Study Guide: Antibody Variants Against a Helix-Turn-Helix Regulator

The target is a helix-turn-helix transcriptional regulator from Arcobacteraceae, possibly one domain of a longer protein. Proteins of this class typically bind DNA and control transcription.

Target sequence: MKNTEFTKDEINEVYKTIGKNVKKIREEKGISQLQLAMAIGHKAVGVISNCELCLQNKHFNIEQLVKIADVLDVNIKDFFENI

The binder is an antibody Fv, a heavy (H:) and a light (L:) variable domain. Residues are numbered sequentially along each chain shown.

Starting design: VH: QVQLVQSGAEVKKPGSSVKVSCKASGGTFGVRRIGWVRQAPGQGLEWVGSVNADVGAANYARKFQGRVTITADKSSNIAYMELTSLRFEDTAVYYCARLERLPGPNVISIGGYNLVVWGQGTTVTVSS VL: QSALTQPPSASGSPGQSVTISCTGTYNDIGRYDFVSWYQQHAGKVPKLMIFEVSSRPSGVPDRFSGSKSGNTASLTVSGLQAEDEADYYCSSRGYSPSAYVFGGGTKLTVL

Modelled complex:
């Protein structure tokens, strides 16, 4: 029986794709990064800006995606397009 | 005890626009999320779209994409629906309703909003 | 026309049970449990009766019940009363708020 194997680079590409999808949808809705950050309970833009681009090894976690999907009024699955 | 009070009836000519208002009062939460539903004479309910008033994120039914704009002013607790390029078939009663998640069997209720509190409706008549 | 199919009418005598069907696609009905039912008396605004297939909001009598099998949702009104005479609409949200749809409605007549 073989285990599923993914490299760090392959997983990082998944996170980058999710970040791009969040950015695309947020921009389509006309919502700034700061507005989104505050709406999901943060005081500064950094949580959104870093995770959209996966800077400094940061990426959206599931809790954040649930909250972002709710705030942007989309299906959470939309963040997983092209994965 | 939240109540939604809509603006009065409108008579419009084809090709013009209408903007219907929906004011939330009597509750602790304001407009939050407002959906819009219309009902043509003798016809059923039809989804128009919604807005999350906290950020201005809107969704529109495919049929209305490009002709409808749904907005909210959180400070005044008023949501708006503007429909442009009016046609005879746009004659209907337009309802606003507050979208709320209710306790239910699903643990995750993303997108599990229901039309709980309804406004009284606004009659829009399109005639020449 | 409507993405969700309901019979245009239904009827029953006081005390009987009536079931109204709502048929859609897998993506509308079968895939998710976001089916709701709304009651509308003539000249009145709609009222939410059932959400998430089978749950009742506070204040809705337990003689109103909901179920789903495959791509068909059902509303059952038991112990039929005169005030149950109204139009009934199913709705579905699918996977996207932009895909929110209503059934065509069913006029329930109490004989």
């Amino acid at each position: 029986m073989k285990n599923t194997e993914f490299t760090k680079d392959e997983i990082n590409e998944v996170y980058k794709t999710i970040g791009k999808n969040v950015k695309k949808i947020r921009e389509e809705k006309g919502i700034s990064q700061l507005q989104l950050a505050m709406a999901i309970g943060h005081k500064a833009v950094g949580v959104i800006s870093n995770c959209e681009l996966c800077l400094q090894n940061k990426h959206f976690n599931i809790e954040q995606l649930v909250k972002i999907a709710d705030v942007l009024d989309v299906n959470i699955k939309d963040f997983f397009e092209n994965i | 005890q939240v109540q939604l009070v809509q603006s009065g009836a409108e008579v419009k000519k084809p090709g013009s626009s209408v903007k219907v208002s929906c004011k939330a009062s009597g509750g602790t939460f304001g407009v939050r999320r407002i959906g819009w539903v219309r009902q043509a004479p003798g016809q059923g309910l039809e989804w128009v779209g919604s807005v999350n008033a906290d950020v201005g994120a809107a969704n529109y039914a495919r049929k209305f994409q490009g002709r409808v704009t749904i907005t909210a002013d959180k400070s005044s607790n008023i949501a708006y629906m503007e429909l442009t390029s009016l046609r005879f078939e746009d004659t209907a009663v337009y309802y606003c309703a507050r979208l709320e998640r209710l306790p239910g069997p699903n643990v995750i209720s993303i997108g599990g909003y229901n039309l709980v509190v309804w406004g009284q409706g606004t009659t829009v008549t399109v005639s020449s | 026309q409507s993405a969700l199919t309901q019979p245009p009418s239904a009827s029953g005598s006081p005390g009987q049970s009536v079931t109204i069907s709502c048929t859609g696609t897998y993506n509308d009905i079968g895939r998710y449990d976001f089916v709701s039912w709304y009651q509308q008396h003539a000249g009145k605004v709609p009222k939410l009766m059932i959400f998430e297939v089978s749950s009742r909001p506070s204040g809705v009598p337990d003689r109103f019940s909901g179920s789903k099998s495959g791509n068909t949702a059902s509303l059952t009104v038991s112990g039929l009363q005169a005030e149950d005479e109204a139009d009934y609409y199913c709705s579905s949200r699918g996977y996207s708020p932009s895909a929110y749809v209503f059934g065509g409605g069913t006029k329930l007549t109490v004989l």

All structures here are modelled, and every verdict on binding is likewise computed, read from how a structure prediction model rates the interface; nothing has been measured. The modelled site centers on target residues 70 to 77, where acidic D70 and D73 sit near V71, L72, V74, N75 and basic K77. Target K29, I31 and V66 lie at its edges. In the starting design, H:R33 pairs with target D70, H:V55 and H:A57 cover V71 and L72, and the light chain reaches D73 to K77. That design is the first baseline.

1. What happens when H:R33K in CDR-H1 and L:Y95E in CDR-L3 are combined? Prediction: the pair is beneficial and becomes the baseline. H:K33 keeps the salt bridge and backbone hydrogen bond to target D70, and its salt bridge extends to D73. L:E95 keeps its own backbone's hydrogen bond to target N75 but loses the tyrosine's contact there. Lysine probably works because it preserves the positive charge facing two acids; the share due to each replacement is unknown.

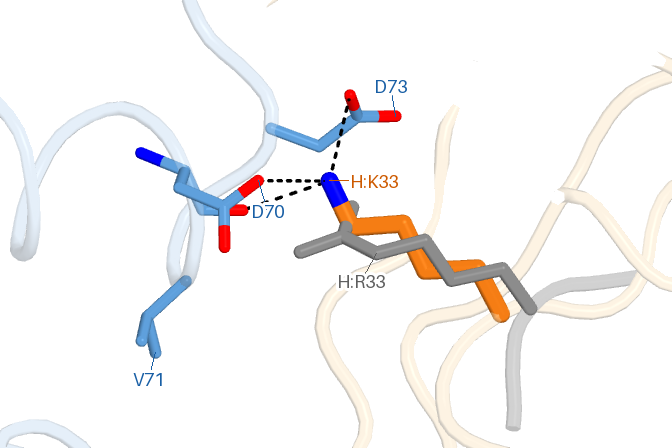
Close-up of H:R33K near target D70, V71 and D73, with the old side chain gray, the new one orange and the target blue. The close-ups each come from a single predicted structure, whose polar contacts are dashed; some don't hold up in repeat predictions, and the text doesn't count them.

2. Can the baseline take H:N52F (CDR-H2), H:R101N (CDR-H3) and L:Y32E (CDR-L1)? Prediction: this variant is strongly deleterious, and the baseline stays. Before, H:N52 hydrogen-bonds the backbone of target V71 and L:Y32 hydrogen-bonds K77, while H:R101 has no lasting contact. The new complex is modelled too uncertainly to read contacts. Phenylalanine cannot replace asparagine's side-chain hydrogen bond, a plausible cost, but the three effects are not separated.

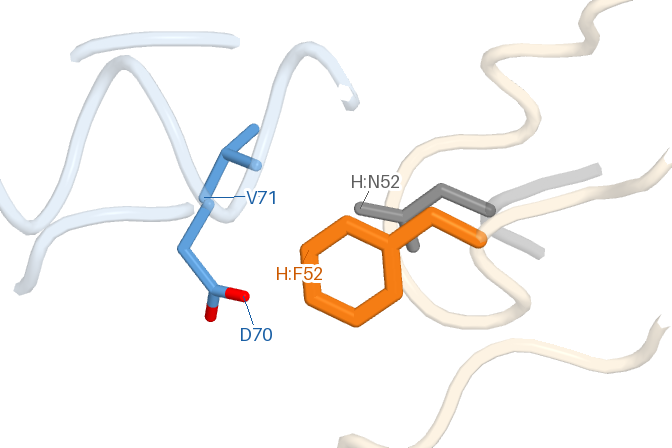
Close-up of H:N52F near target D70 and V71.

3. How does the baseline respond to H:G56A in CDR-H2 with L:S96T in CDR-L3? Prediction: the variant ranks lower and is not carried forward. H:G56 only grazes target I31, and H:A56 loses even that; residue L:96 has no lasting contact in either version. Nearby, H:A57 no longer meets target L72, and the backbone hydrogen bond from H:A58 to K29 disappears. The added bulk at H:56 may disturb its neighbors, though the paired replacements leave this open.

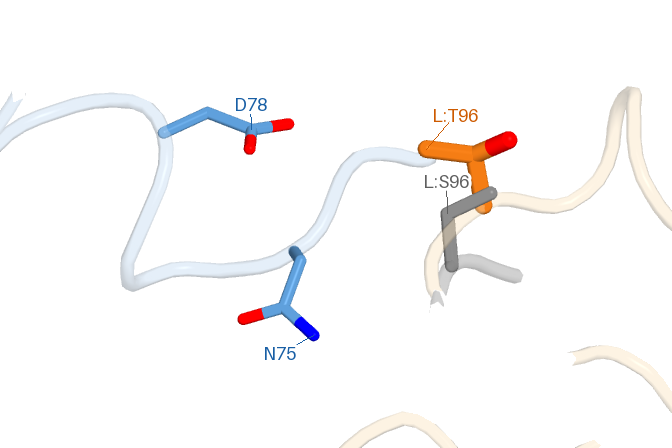
Close-up of L:S96T near target N75 and D78.

4. What do L:Y32K (CDR-L1) and L:P97L (CDR-L3) do together? Prediction: they are expected to reduce affinity, so the baseline is kept. L:Y32 hydrogen-bonds target K77, whereas L:K32 has only a marginal contact with N75. L:P97 touches target D73, V74 and N75; L:L97 retains only D73. The hydrogen bond from H:S50 to D73 also goes. A lysine facing target K77 likely meets repulsion between like charges, but the loss cannot be assigned to one replacement.

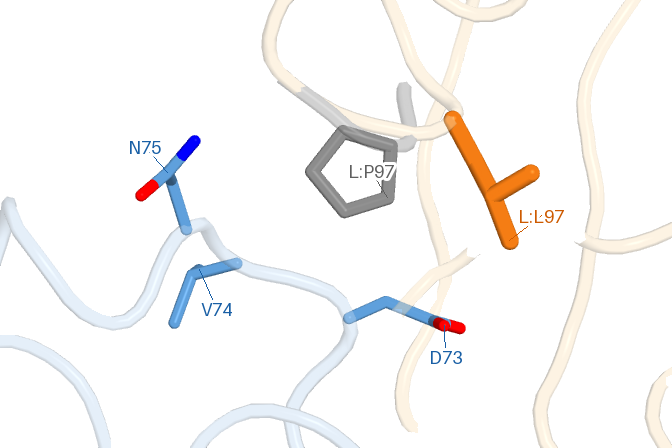
Close-up of L:P97L near target D73, V74 and N75.

5. Do H:F29S and H:K33R (CDR-H1), H:A58T (CDR-H2) and H:P103R (CDR-H3) help as a set? Prediction: yes, the set is predicted to bind more tightly and becomes the baseline. H:R33 keeps the salt bridge, backbone hydrogen bond and contact at target D70 but gives up D73. H:T58 preserves the backbone hydrogen bond to K29, and residues H:29 and H:103 have no lasting contact before or after. Hydrogen bonds from H:S50 to D73 and from the L:E95 backbone to N75 are lost, so the contacts do not explain the gain.

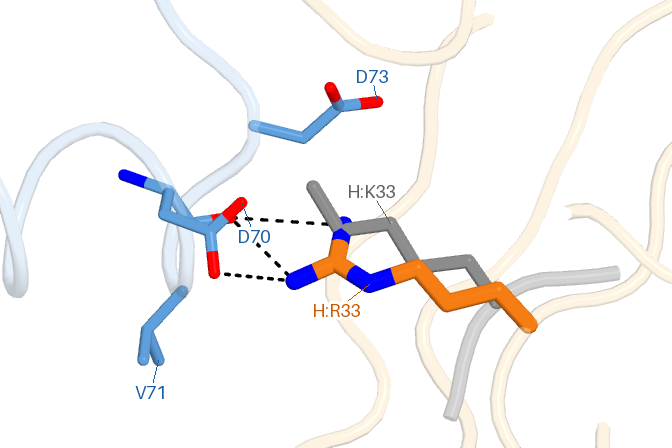
Close-up of H:K33R near target D70, V71 and D73.

6. What if H:N52R is the only replacement? Prediction: it is deleterious, and the baseline stands. The hydrogen bond from H:N52 to the backbone of target V71 gives way to a salt bridge with D70 and contact with V71. H:R33 gains a salt bridge with D73 but loses its close contact with D70, and H:A57 leaves L72. One inference is that the larger, charged side chain competes with H:R33 for the same acid, so an added salt bridge brings no net benefit.

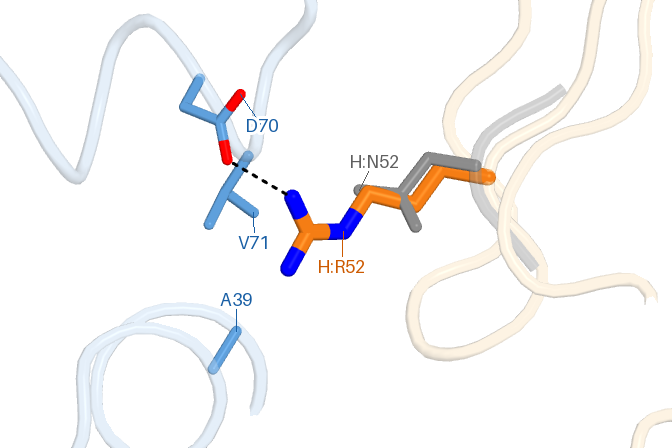
Close-up of H:N52R near target A39, D70 and V71.

7. Would a greasy side chain, H:N52I, suit the same position better? Prediction: no, this single replacement is predicted to bind more weakly than the baseline, which remains. H:I52 rests against target V71 and D73, but the hydrogen bond to the V71 backbone is gone. Isoleucine has no polar side-chain group to restore it, and the nonpolar contact gained apparently does not compensate.

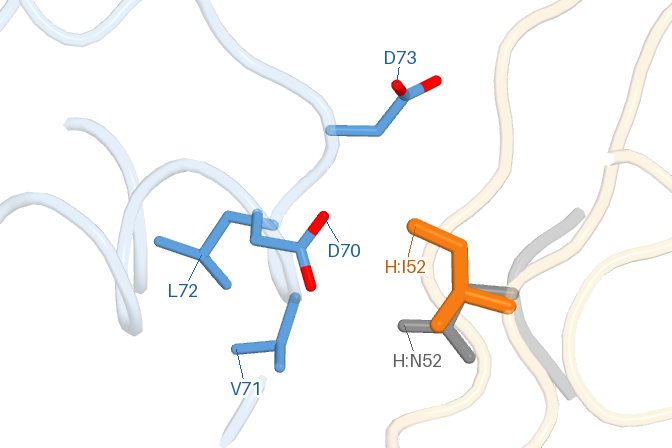
Close-up of H:N52I near target D70, V71, L72 and D73.

8. How do H:A57S and H:N59K (CDR-H2) fare with L:R93L and L:P97L (CDR-L3)? Prediction: the combination ranks far lower, leaving the baseline unchanged. Before, H:A57 meets target L72, H:N59 hydrogen-bonds D73 through both side chain and backbone, and L:P97 touches D73 and V74; L:R93 makes no lasting contact. No contact in the new model is reliable enough to interpret. Serine is more polar than alanine and may suit L72 less well, but four simultaneous replacements hide the main cause.

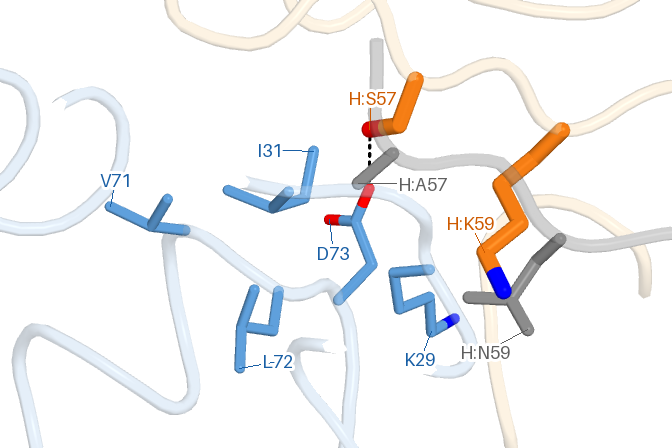
Close-up of H:N59K and H:A57S near target K29, I31, V71, L72 and D73.

9. Can L:Y100R in CDR-L3 matter on its own, at a position without a lasting target contact? Prediction: it is expected to enhance affinity and becomes the baseline. L:R100 does not reach the target either. Elsewhere, L:R93 and the backbone of L:E95 gain hydrogen bonds to target N75, while H:R33 and H:Y113 lose close contact with D70. The benefit may be indirect, through the arrangement of CDR-L3, but the contacts do not establish how.

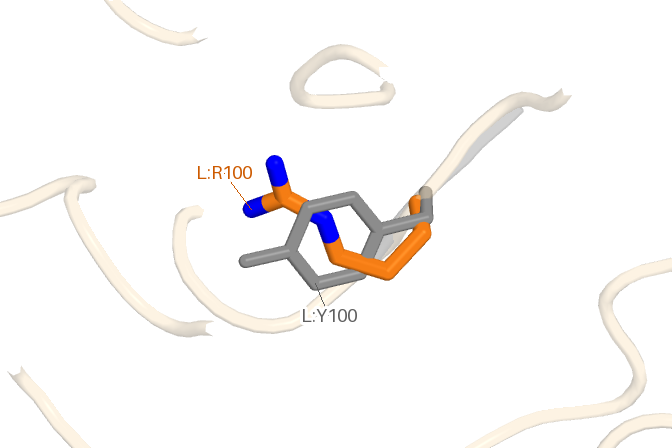
Close-up of L:Y100R, with no target residue near enough to be drawn.

10. Is L:S98N, one polar residue for another in CDR-L3, tolerated? Prediction: it is deleterious, and the baseline remains. L:S98 hydrogen-bonds target D73 through both side chain and backbone; L:N98 has no lasting contact. L:R93 also loses N75, and L:S96 loses D73. Gains by H:R33 at D70, H:N59 at K29 and H:I110 at V66 do not rescue the ranking. Polarity alone is evidently not enough here; asparagine's larger size may be part of the problem.

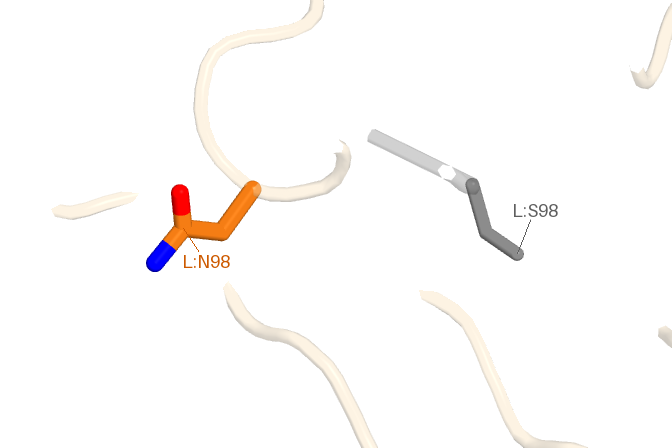
Close-up of L:S98N, with the old binder laid onto the new pose and no target residue near enough to be drawn.

11. What follows from H:R33H (CDR-H1) with L:S96P and L:S98T (CDR-L3)? Prediction: this variant is strongly deleterious and is set aside. The baseline has H:R33 in a salt bridge with target D70 and hydrogen-bonded to its backbone, L:S96 against D73, and L:S98 hydrogen-bonded to D73. The replacement contacts cannot be trusted. Histidine is usually less positively charged than arginine, so a weaker attraction to D70 is plausible, but the light-chain replacements may contribute too.

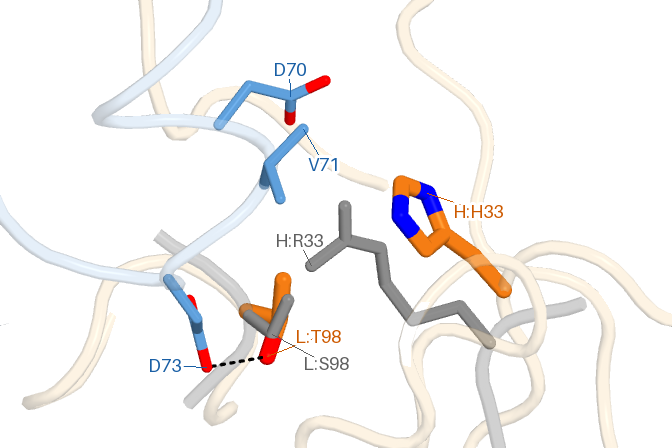
Close-up of L:S98T and H:R33H near target D70, V71 and D73.

12. Can the interface absorb H:N52F (CDR-H2), H:I110L and H:Y113N (CDR-H3) and L:S98A (CDR-L3)? Prediction: affinity is expected to fall sharply, and the baseline holds. Three hydrogen-bonding residues are altered: H:N52 to the V71 backbone, H:Y113 to target D70, and L:S98 to D73. H:I110 has no lasting contact in this baseline. The new interface is too poorly defined to compare. Phenylalanine and alanine both lack polar side-chain groups, which may contribute, but no single replacement can be blamed.

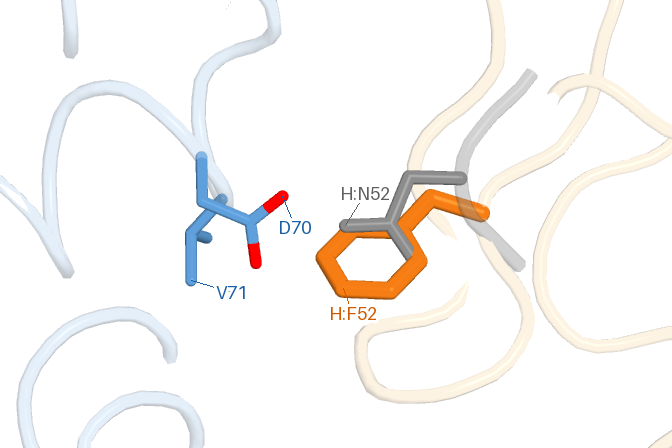
Close-up of H:N52F near target D70 and V71.

13. What is the effect of H:R103F (CDR-H3) with L:R93Y and L:S96N (CDR-L3)? Prediction: the variant ranks much lower than the baseline, which is retained. L:R93 loses its hydrogen bond to target N75, and L:Y93 makes only a fleeting contact with D73. L:S96 leaves D73, and L:S98 loses both hydrogen bonds there; H:N59 gains one to K29. Residue H:103 never contacts the target steadily. Swapping arginine for uncharged tyrosine near an acid is a plausible cost, though not an isolated one.

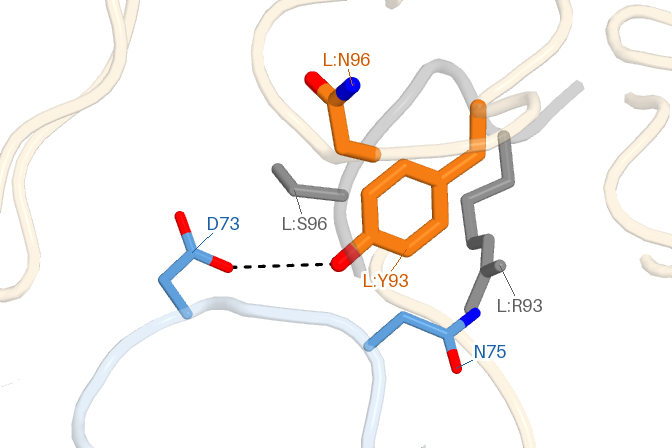
Close-up of L:R93Y and L:S96N near target D73 and N75.

14. Do H:V55T and H:N59G (CDR-H2) combine well with L:S96G and L:P97S (CDR-L3)? Prediction: they are strongly deleterious together, so the baseline stays. It has H:V55 against target I31 and V71, H:N59 hydrogen-bonded to D73, L:S96 against D73, and L:P97 against D73 and V74. The new contacts are unresolved. Glycine has no side chain with which to replace asparagine's hydrogen bond, one likely loss among several.

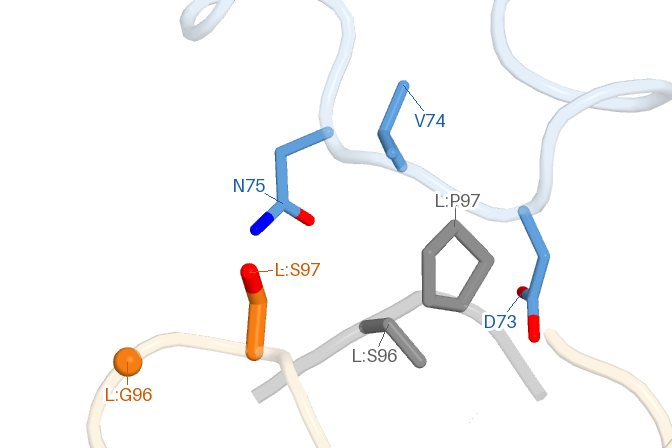
Close-up of L:P97S and L:S96G near target D73, V74 and N75, with the variant laid onto the earlier design's pose.

15. How do H:V55P (CDR-H2), L:P97G and L:S98K (CDR-L3) perform together? Prediction: the trio is beneficial and becomes the baseline. H:P55 keeps target I31 and V71 and adds Q35 and A39. H:N52 gains a hydrogen bond to the D70 backbone, H:D54 meets A39, and H:I110 meets V66. In exchange, L:G97 has only marginal contacts, L:K98 has none that last, and L:R93, L:E95 and L:S96 lose earlier ones. Nonpolar proline plausibly suits I31, A39 and V71, but its share of the gain is not isolated.

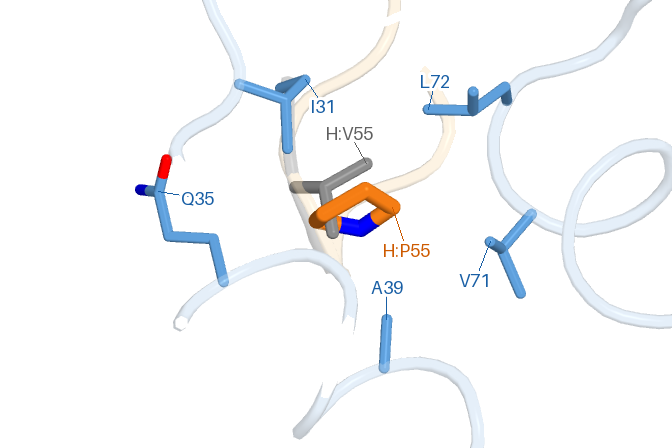
Close-up of H:V55P near target I31, Q35, A39, V71 and L72.

16. Can H:R33Q (CDR-H1) and L:S96N (CDR-L3) replace the baseline residues? Prediction: no, the pair is predicted to bind far more weakly, and the baseline is unchanged. H:R33 loses its salt bridge and backbone hydrogen bond at target D70; H:Q33 only skims D73. L:S96 gives up a hydrogen bond to the V74 backbone and contact with N75, while L:N96 moves to D78. L:E95 also loses its salt bridge with K77. Neutral glutamine cannot supply arginine's charge, a likely but not isolated cause.

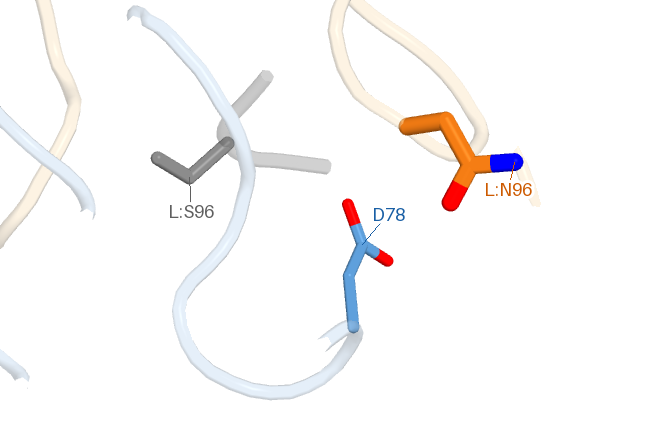
Close-up of L:S96N near target D78, with the old binder laid onto the new pose.

17. What happens with H:D54E, H:P55M and H:A57G (CDR-H2) plus L:E95Q (CDR-L3)? Prediction: the set is strongly deleterious, and the baseline stays. That baseline places H:D54 on target A39, H:P55 across I31, Q35, A39 and V71, H:A57 on L72, and L:E95 in a salt bridge with K77. The replacement model gives no dependable contacts. Glutamine lacks glutamate's negative charge, so losing the attraction to K77 is one plausible cost among four replacements.

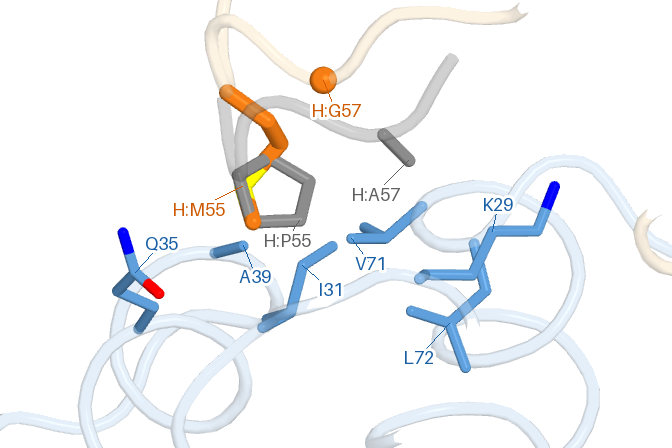
Close-up of H:P55M and H:A57G near target K29, I31, Q35, A39, V71 and L72.

The best design overall is variant 15, which is predicted to rank far above the starting design. Confidence in its modelled interface is moderate.

Final design: VH: QVQLVQSGAEVKKPGSSVKVSCKASGGTSGVRRIGWVRQAPGQGLEWVGSVNADPGATNYARKFQGRVTITADKSSNIAYMELTSLRFEDTAVYYCARLERLRGPNVISIGGYNLVVWGQGTTVTVSS VL: QSALTQPPSASGSPGQSVTISCTGTYNDIGRYDFVSWYQQHAGKVPKLMIFEVSSRPSGVPDRFSGSKSGNTASLTVSGLQAEDEADYYCSSRGESGKARVFGGGTKLTVL

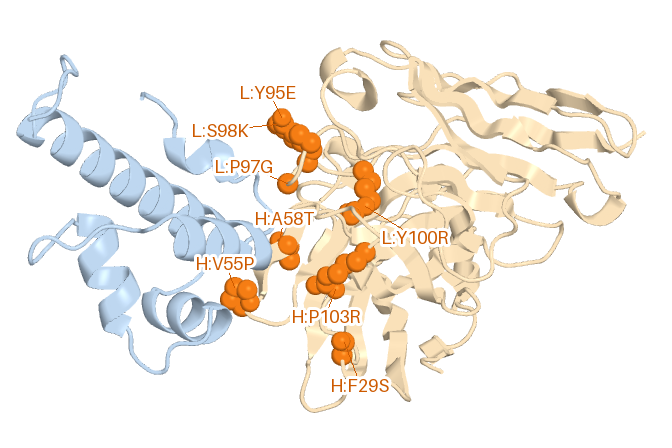
The whole final complex, with the target pale blue, the binder pale orange and the side chains that differ from the start shown as orange spheres.

What does this target want from a binder? The predictions favor a positive charge at H:33 facing target D70: arginine and lysine both appear in improved variants, while histidine and glutamine appear only in much weaker combinations. They favor asparagine at H:52, where arginine and isoleucine each fail alone. A compact nonpolar residue at H:55 suits I31, A39 and V71, with proline in the best design, and alanine at H:57 suits L72; the evidence at both comes from combined replacements.

On the light chain, tyrosine at L:32 and glutamate at L:95 are favored near K77, and serine at L:96 near V74 and N75, again from combinations. Arginine at L:100 helps by itself without touching the target. L:98 is less settled: asparagine fails alone, yet lysine belongs to the best set. The predictions advise against removing the charge at H:33, giving up asparagine at H:52, or placing lysine at L:32 beside K77. They also caution that a new contact, even a salt bridge, does not guarantee a better ranking.